# Substitutions in a minibinder against bacterial inorganic diphosphatase

The target is a bacterial inorganic diphosphatase.

Target sequence: MPNYSKLRAFNDDDDFNMVVETPRGSTVKLRYEPKTKVFTVSRALSLGLSYPFDWGFIPGTKAEDGDPVDALAIHDSATFPGVVLPCRALGVVDVSQKGDNGREENPRLILMPSWHERMGEFEKATGLPKRLREEIEQFFVSATFFTGKNPRIEGWRGPKAALHIVKKARTNRT

Starting binder: GLSKEQIKGLEKVSDDYLPDQLEQNKKIRKAAKANGGRATRADVQEWEQNIRAAYETFQRQIARVLSQNQ

Predicted complex (target, then binder):
């Protein structure tokens, strides 16, 4: 696989890249290993569970846990591991989970393709429909239920918060 | 095991997977900008076809490099 560590986060002020690790529909979590440049199976999901949307990371970022910023991209197109998706932010799901030193914040970006026609109804600045947010929340809790991290949904924030997280986490100054 | 030629071939195949995707991303972003911020269904379908073709090419090239050791 390519060296995704060399990709820049931003294409424009509000348009940034997401590298797909685990495509929508997958029953296994895939993870990009930057040292070896391969995708590996991190774990199988619980029975009956699959990724509702594309899952991956923002290249050229490093969060406090040392990994790139995590993101979920809402769209209907089929993708593959390693696809680079140009995105804009919808918001952030604030998740806390059990870490070595107590509960730790693990925010996850909620994105959409910067060009996706079918997302026009979500561009009214009203945010995601309540039912969709609840399904995303239940996915995040269920997907990590057996990992021992005891995830908890703390709330949602808007697209400005998502943008701030990416800008703060950037490792590539140029 | 893998020969030096196979390792070099895998590296080239890996390096080649990304440039076409990035070019298609530029194309669809430009098309969306020209259309009020949203790509048409046809533009999205072209993008989808191109990323699938790129992935299938990547898989075929990996298989070709590895078959040299049979």
């Amino acid at each position: 696989m390519p060296n995704y560590s060399k990709l820049r986060a931003f294409n424009d002020d509000d348009d940034f890249n997401m590298v797909v690790e685990t495509p929508r529909g997958s029953t296994v979590k895939l993870r990009y290993e930057p040292k070896t440049k391969v995708f590996t199976v991190s774990r199988a999901l619980s029975l009956g569970l699959s990724y509702p949307f594309d899952w991956g990371f923002i290249p050229g970022t490093k969060a406090e846990d040392g990994d790139p910023v995590d993101a979920l991209a809402i769209h209907d197109s089929a993708t593959f591991p390693g696809v680079v998706l140009p995105c804009r932010a919808l918001g952030v799901v604030d998740v806390s989970q059990k870490g070595d030193n107590g509960r730790e914040e693990n925010p996850r970006l909620i994105l959409m393709p910067s060009w996706h026609e079918r997302m026009g109804e979500f561009e009214k600045a009203t945010g995601l429909p309540k039912r969709l947010r609840e399904e995303i929340e239940q996915f995040f809790v269920s997907a990590t239920f057996f990992t021992g991290k005891n995830p908890r949904i703390e709330g949602w924030r808007g697209p400005k918060a998502a943008l701030h997280i990416v800008k703060k986490a950037r490792t590539n100054r140029t | 095991g893998l020969s030096k030629e196979q390792i070099k071939g895998l590296e080239k195949v890996s390096d080649d997977y990304l440039p076409d995707q990035l070019e298609q991303n530029k194309k669809i972003r430009k098309a969306a900008k020209a259309n009020g911020g949203r790509a048409t269904r046809a533009d999205v379908q072209e993008w989808e076809q191109n990323i699938r073709a790129a992935y299938e090419t990547f898989q075929r090239q990996i298989a070709r490099v590895l078959s040299q050791n049979q």

All structures and effects on binding described here are computed predictions, not measurements.

## Ile28 to Val

Changing binder Ile28 to Val ranks lower than the starting design, our initial reference. Both side chains lie against target Trp115 from helix 1, so valine may simply cover the ring less well. Nearby, binder Arg29 trades its salt bridge with target Asp12 for one with Asp13.

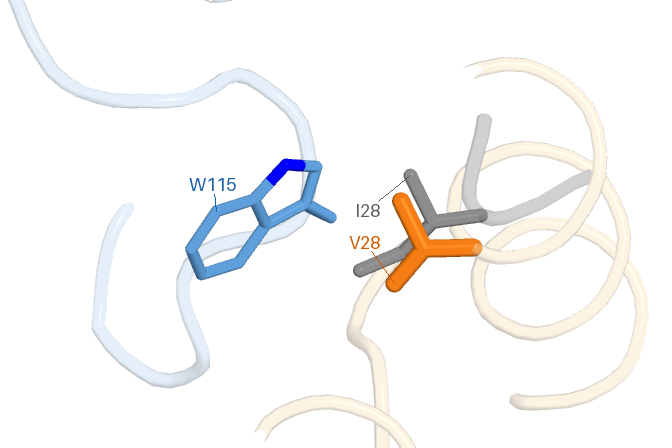
Ile28 to Val beside target Trp115, with the old side chain gray, the new one orange and target residues blue. In every panel, a dashed line is a polar contact in that particular model; only those that persist from model to model count as bonds in the text.

## Tyr17 to Trp, Leu18 to Thr and Arg29 to Asn

Together, Tyr17 to Trp, Leu18 to Thr and Arg29 to Asn rank much lower. The new helix 1 residues hydrogen-bond to the target's Gly82 backbone, Asn3 backbone and Ser114, respectively. However, the salt bridges to target Asp12 and Asp15 disappear, as does binder Gln21's hydrogen bond to the target Val84 backbone. The new bonds apparently fail to repay those losses.

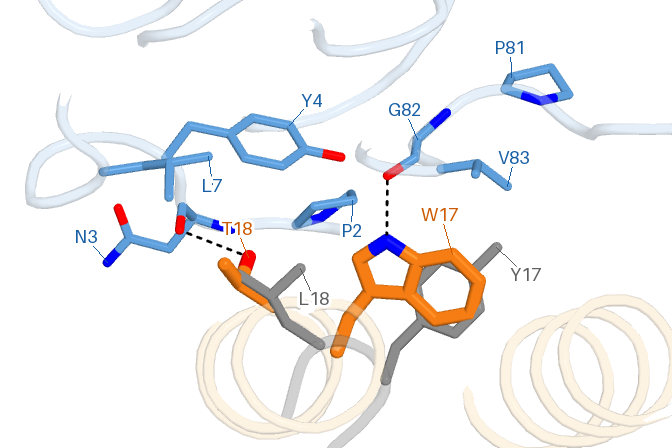
Tyr17 to Trp and Leu18 to Thr near target Pro2, Asn3, Leu7 and Gly82.

## Ser14 to Arg, Lys33 to Leu and Ala39 to Ser

The variant with Ser14 to Arg, Lys33 to Leu and Ala39 to Ser ranks far lower. Binder position 14 loses its hydrogen bond to the target Met1 backbone, and loop position 39 loses its backbone-to-backbone bond with target Trp115. Either could matter, whereas binder Lys33 has little contact to lose.

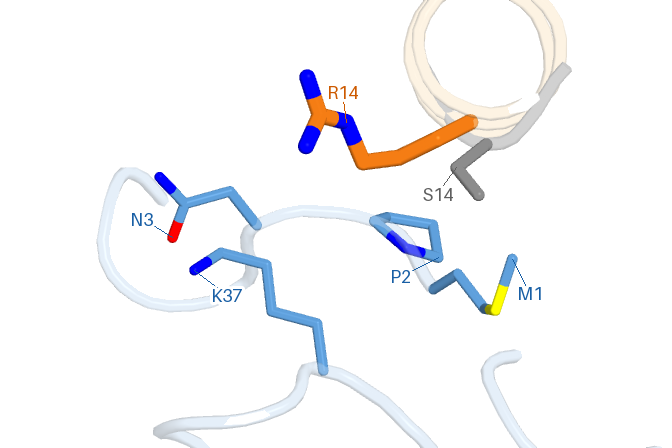
Ser14 to Arg with target Met1, Pro2, Asn3 and Lys37.

## Leu22 to Val, Ala39 to Leu and Tyr55 to Arg

Combining Leu22 to Val, Ala39 to Leu and Tyr55 to Arg also ranks much lower. The binder's shorter Val22 no longer reaches target Val84, while its Arg55 still lies against target Phe80. Replacing binder Ala39 again comes with loss of the backbone bond to target Trp115, suggesting that this loop needs a very small side chain to sit close.

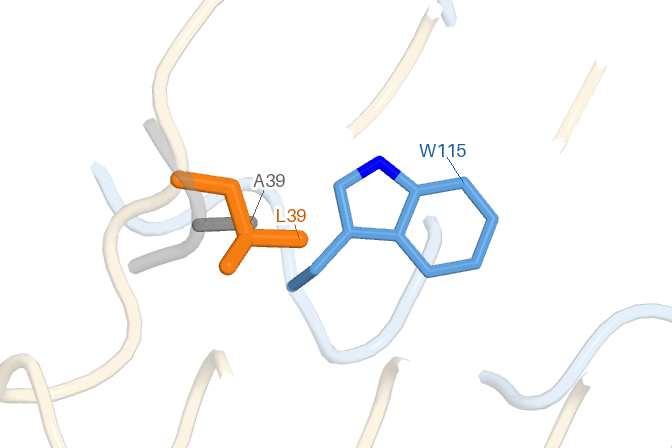
Ala39 to Leu next to target Trp115.

## Arg38 to Lys, Trp47 to Tyr and Thr57 to Ser

With Arg38 to Lys, Trp47 to Tyr and Thr57 to Ser, the design ranks lower. Binder Trp47, on helix 2, spans target Val83, Leu85 and Trp115, but the smaller tyrosine retains only Trp115. That lost hydrophobic coverage is the likeliest cost, since binder Lys38 settles against target Glu117 and binder position 57 makes no consistent contact.

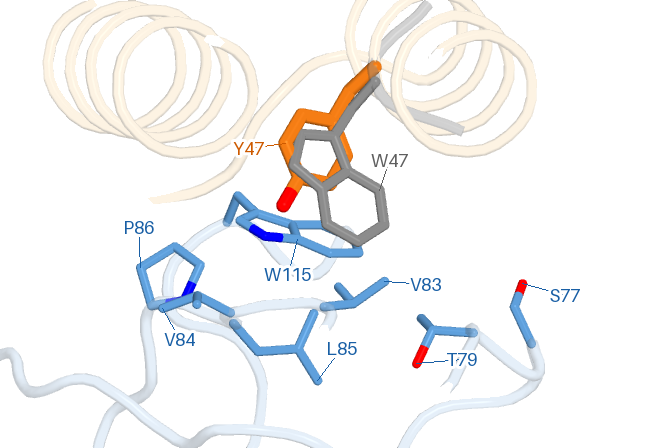
Trp47 to Tyr among target Val83, Leu85 and Trp115.

## Ala32 to Leu, Arg41 to Tyr and Ile51 to Val

Ala32 to Leu, Arg41 to Tyr and Ile51 to Val give a lower-ranking variant. Binder Leu32 adds contact with target Ser114, binder Val51 gives up target Thr79, and the tyrosine finds no steady partner. The whole binder shifts, losing hydrogen bonds to target Trp115 and Ser77. Extra bulk at position 32 may be responsible, but it is not tested alone.

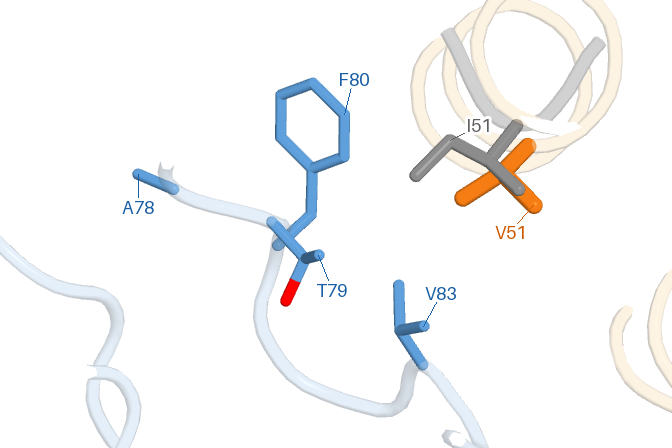
Ile51 to Val with target Thr79, Phe80 and Val83.

## Trp47 to Pro

On its own, Trp47 to Pro ranks far lower, and the binder can no longer be placed reliably on the target. Proline removes the ring that covers target Val83, Leu85 and Trp115. It also lacks the backbone NH needed for helical hydrogen bonding, so it probably disturbs helix 2 itself.

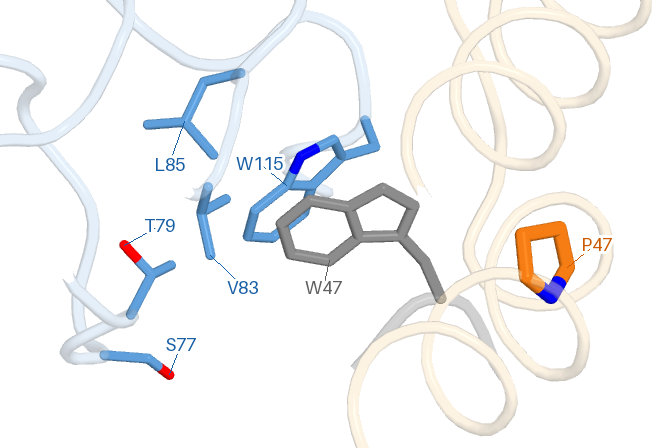
Trp47 to Pro with target Val83, Leu85 and Trp115.

## Asn25 to Ser

The single substitution Asn25 to Ser ranks much higher and becomes the reference. Serine keeps the hydrogen bond from helix 1 to the target Val84 backbone, but rests against Val84 instead of Pro86. Further along the helix, binder Ser14 leaves target Met1 to bond with the target Lys37 backbone, and binder Leu10 gains target Val38. Making the same bond with a shorter side chain plausibly lets the helix settle into a better position.

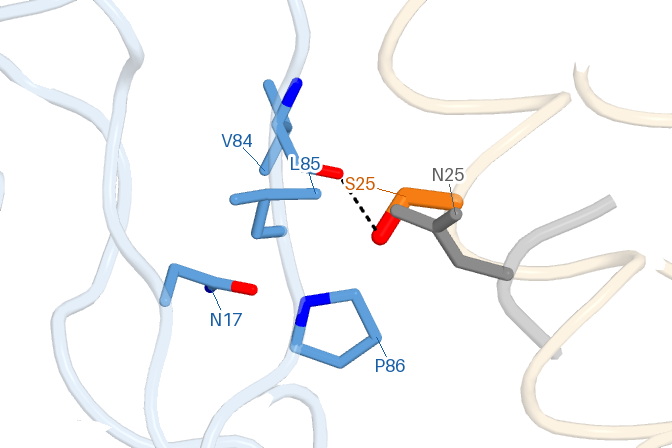
Asn25 to Ser beside target Asn17, Val84, Leu85 and Pro86.

## Ile7 to Val, Glu48 to Asp and Tyr55 to Val

Against the Ser25 reference, Ile7 to Val, Glu48 to Asp and Tyr55 to Val rank much lower. All shorten a side chain. Binder Asp48 keeps its charge but loses the hydrogen bond to target Ser77, and binder Val55 retains target Phe80 but not Pro81. Helix 1 also sheds some packing, so the cost may be spread over both helices.

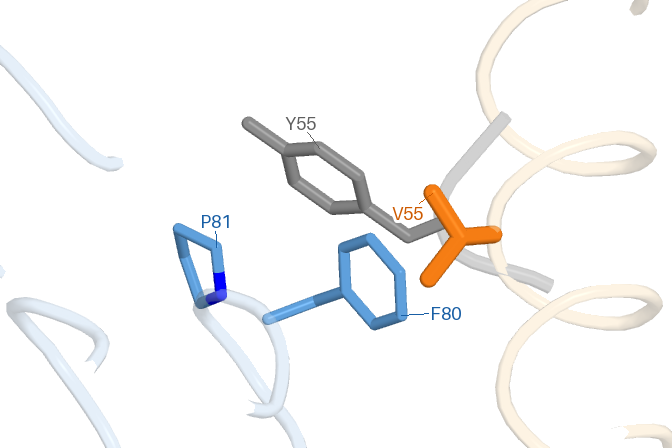
Tyr55 to Val next to target Phe80 and Pro81.

## Tyr17 to Ile, Gln21 to Asn and Arg29 to Gly

The rank is lower with Tyr17 to Ile, Gln21 to Asn and Arg29 to Gly. In the reference, binder Tyr17 hydrogen-bonds to the target Pro81 backbone, and binder Arg29 lies along target Asn11 and Pro86. Neither replacement holds a contact. New bonds from binder Asn21 to target Tyr4 and the Gly82 backbone seem insufficient compensation.

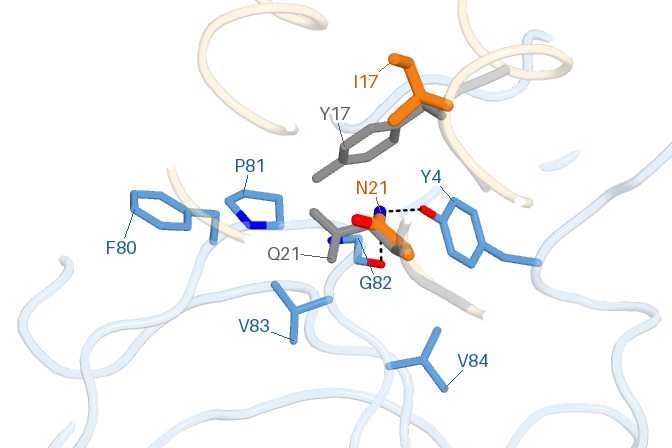
Gln21 to Asn and Tyr17 to Ile near target Tyr4, Pro81 and Gly82.

## Tyr17 to Lys

Tyr17 to Lys alone ranks lower. The flexible lysine keeps neither the hydrogen bond to the target Pro81 backbone nor the contact with Gly82. This isolates a contribution from tyrosine, probably because its flat ring covers the glycine while presenting a hydroxyl to the neighboring backbone.

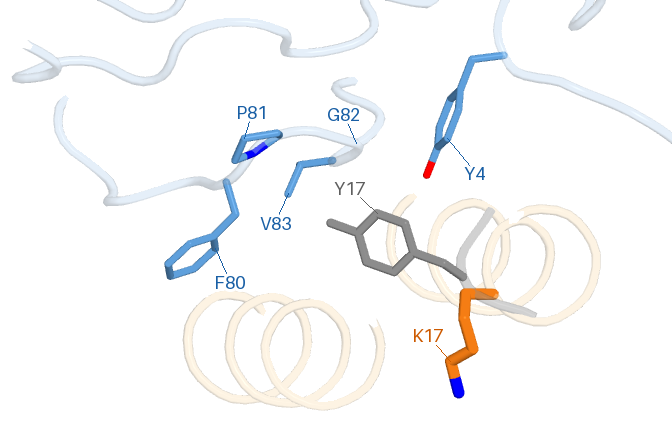
Tyr17 to Lys with target Tyr4, Pro81 and Gly82.

## Leu10 to Ile, Arg29 to Ser and Ala32 to Leu

Introducing Leu10 to Ile, Arg29 to Ser and Ala32 to Leu ranks far lower, with no dependable binding arrangement. In the reference, the leucine touches target Thr36 and Val38, the arginine Asn11 and Pro86, and the alanine Trp115. Altering supports toward both ends of helix 1 may be too disruptive, but there are no reliable new contacts to explain the result.

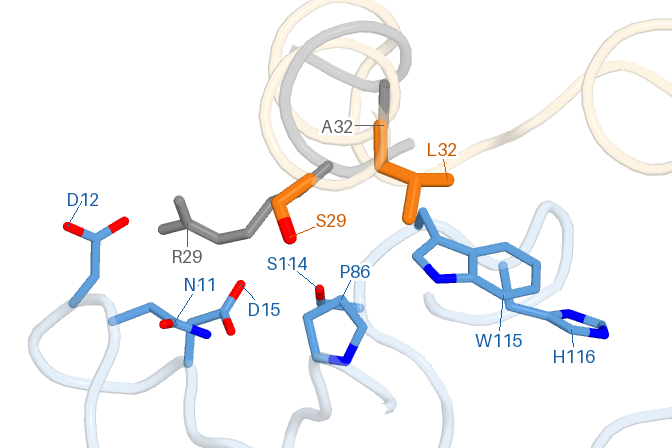
Arg29 to Ser and Ala32 to Leu, overlaid on the reference pose, near target Asn11, Pro86 and Trp115.

## Lys33 to Leu

Lys33 to Leu leaves the rank essentially unchanged and is not kept. Neither side chain engages the target consistently from this helix 1 position. That suggests the earlier drop involving Leu33 owes more to the substitutions at binder positions 14 and 39, although the reference differs.

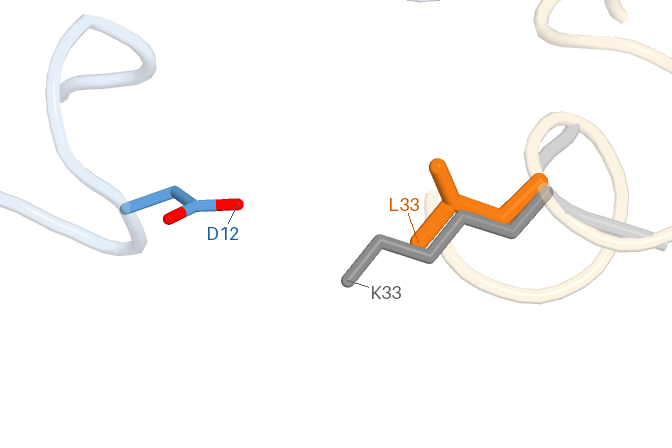
Lys33 to Leu with target Asp12.

## Ile51 to Val, Arg52 to Ala and Phe58 to Arg

A variant carrying Ile51 to Val, Arg52 to Ala and Phe58 to Arg ranks about level with the reference, which stays in place. Binder Val51 and Ala52 both still touch target Phe80, which may explain their tolerance. Yet binder positions 10, 58 and 62 all lose target Val38, and the contacts do not reveal why this costs so little.

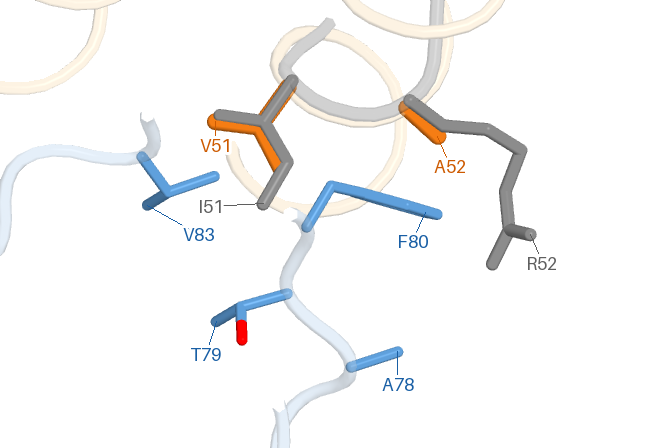
Ile51 to Val and Arg52 to Ala beside target Thr79, Phe80 and Val83.

## Glu11 to Gln, Arg38 to Lys and Phe58 to Tyr

Glu11 to Gln, Arg38 to Lys and Phe58 to Tyr together rank higher and are carried forward. Binder Gln11 stays against target Lys37, adds Thr36 and hydrogen-bonds to the Lys35 backbone. Binder Tyr58 preserves the contact with target Val38 and bonds to the Phe39 backbone, presumably through its added hydroxyl. Binder Lys38 touches target Glu117 as the arginine does. The new bonds are the likeliest source of the gain, though no substitution can be credited individually.

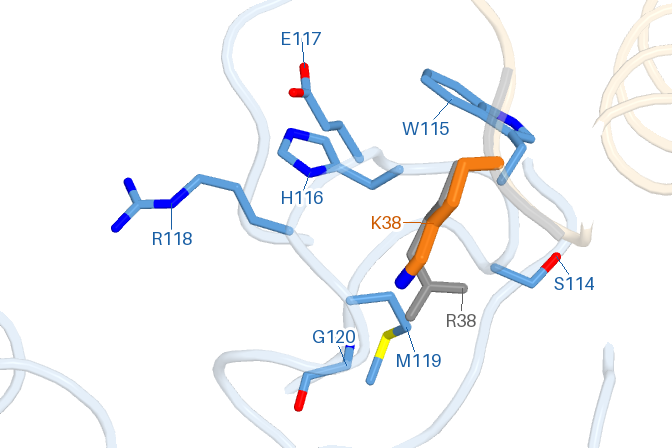
Arg38 to Lys near target Trp115, His116 and Glu117.

## The final design

The best design combines Asn25 to Ser with Glu11 to Gln, Arg38 to Lys and Phe58 to Tyr. It ranks much higher than the start, and its interface is predicted with confidence.

Final binder: GLSKEQIKGLQKVSDDYLPDQLEQSKKIRKAAKANGGKATRADVQEWEQNIRAAYETYQRQIARVLSQNQ

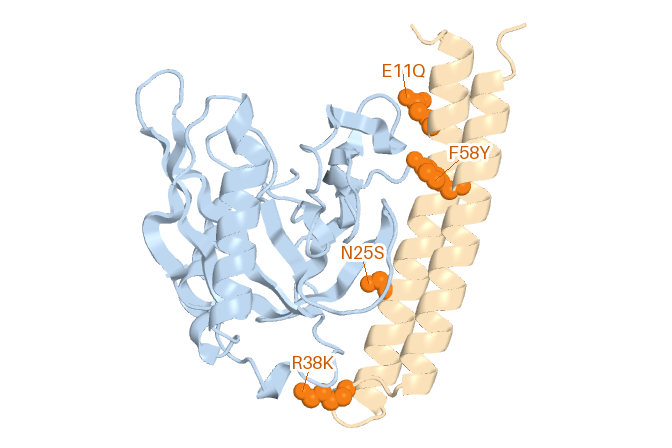
The final complex, with the target pale blue, the binder pale orange and side chains that differ from the start as orange spheres.

## What this target wants from a binder

The predictions favor hydrogen bonds to exposed target backbone. A small polar serine at binder position 25, bonding to target Val84, has the clearest support, followed by binder Tyr17 at target Pro81. Binder Gln11, Ser14 and Tyr58 extend this pattern to target Lys35, Lys37 and Phe39.

Around target Trp115, the favored binder has a large aromatic Trp47, isoleucine rather than valine at 28, and probably small alanines at 32 and 39. Combined substitutions also suggest keeping the reach of binder Glu48 to target Ser77, binder Tyr55 to target Phe80 and Pro81, and binder Arg29 to target Asp12 and Asp15. Binder positions 33, 51 and 52 appear more forgiving.

For better predicted binding, avoid proline at 47, loss of the tyrosine at 17, added bulk at 32 or 39, and new hydrogen bonds that come at the expense of existing packing or salt bridges.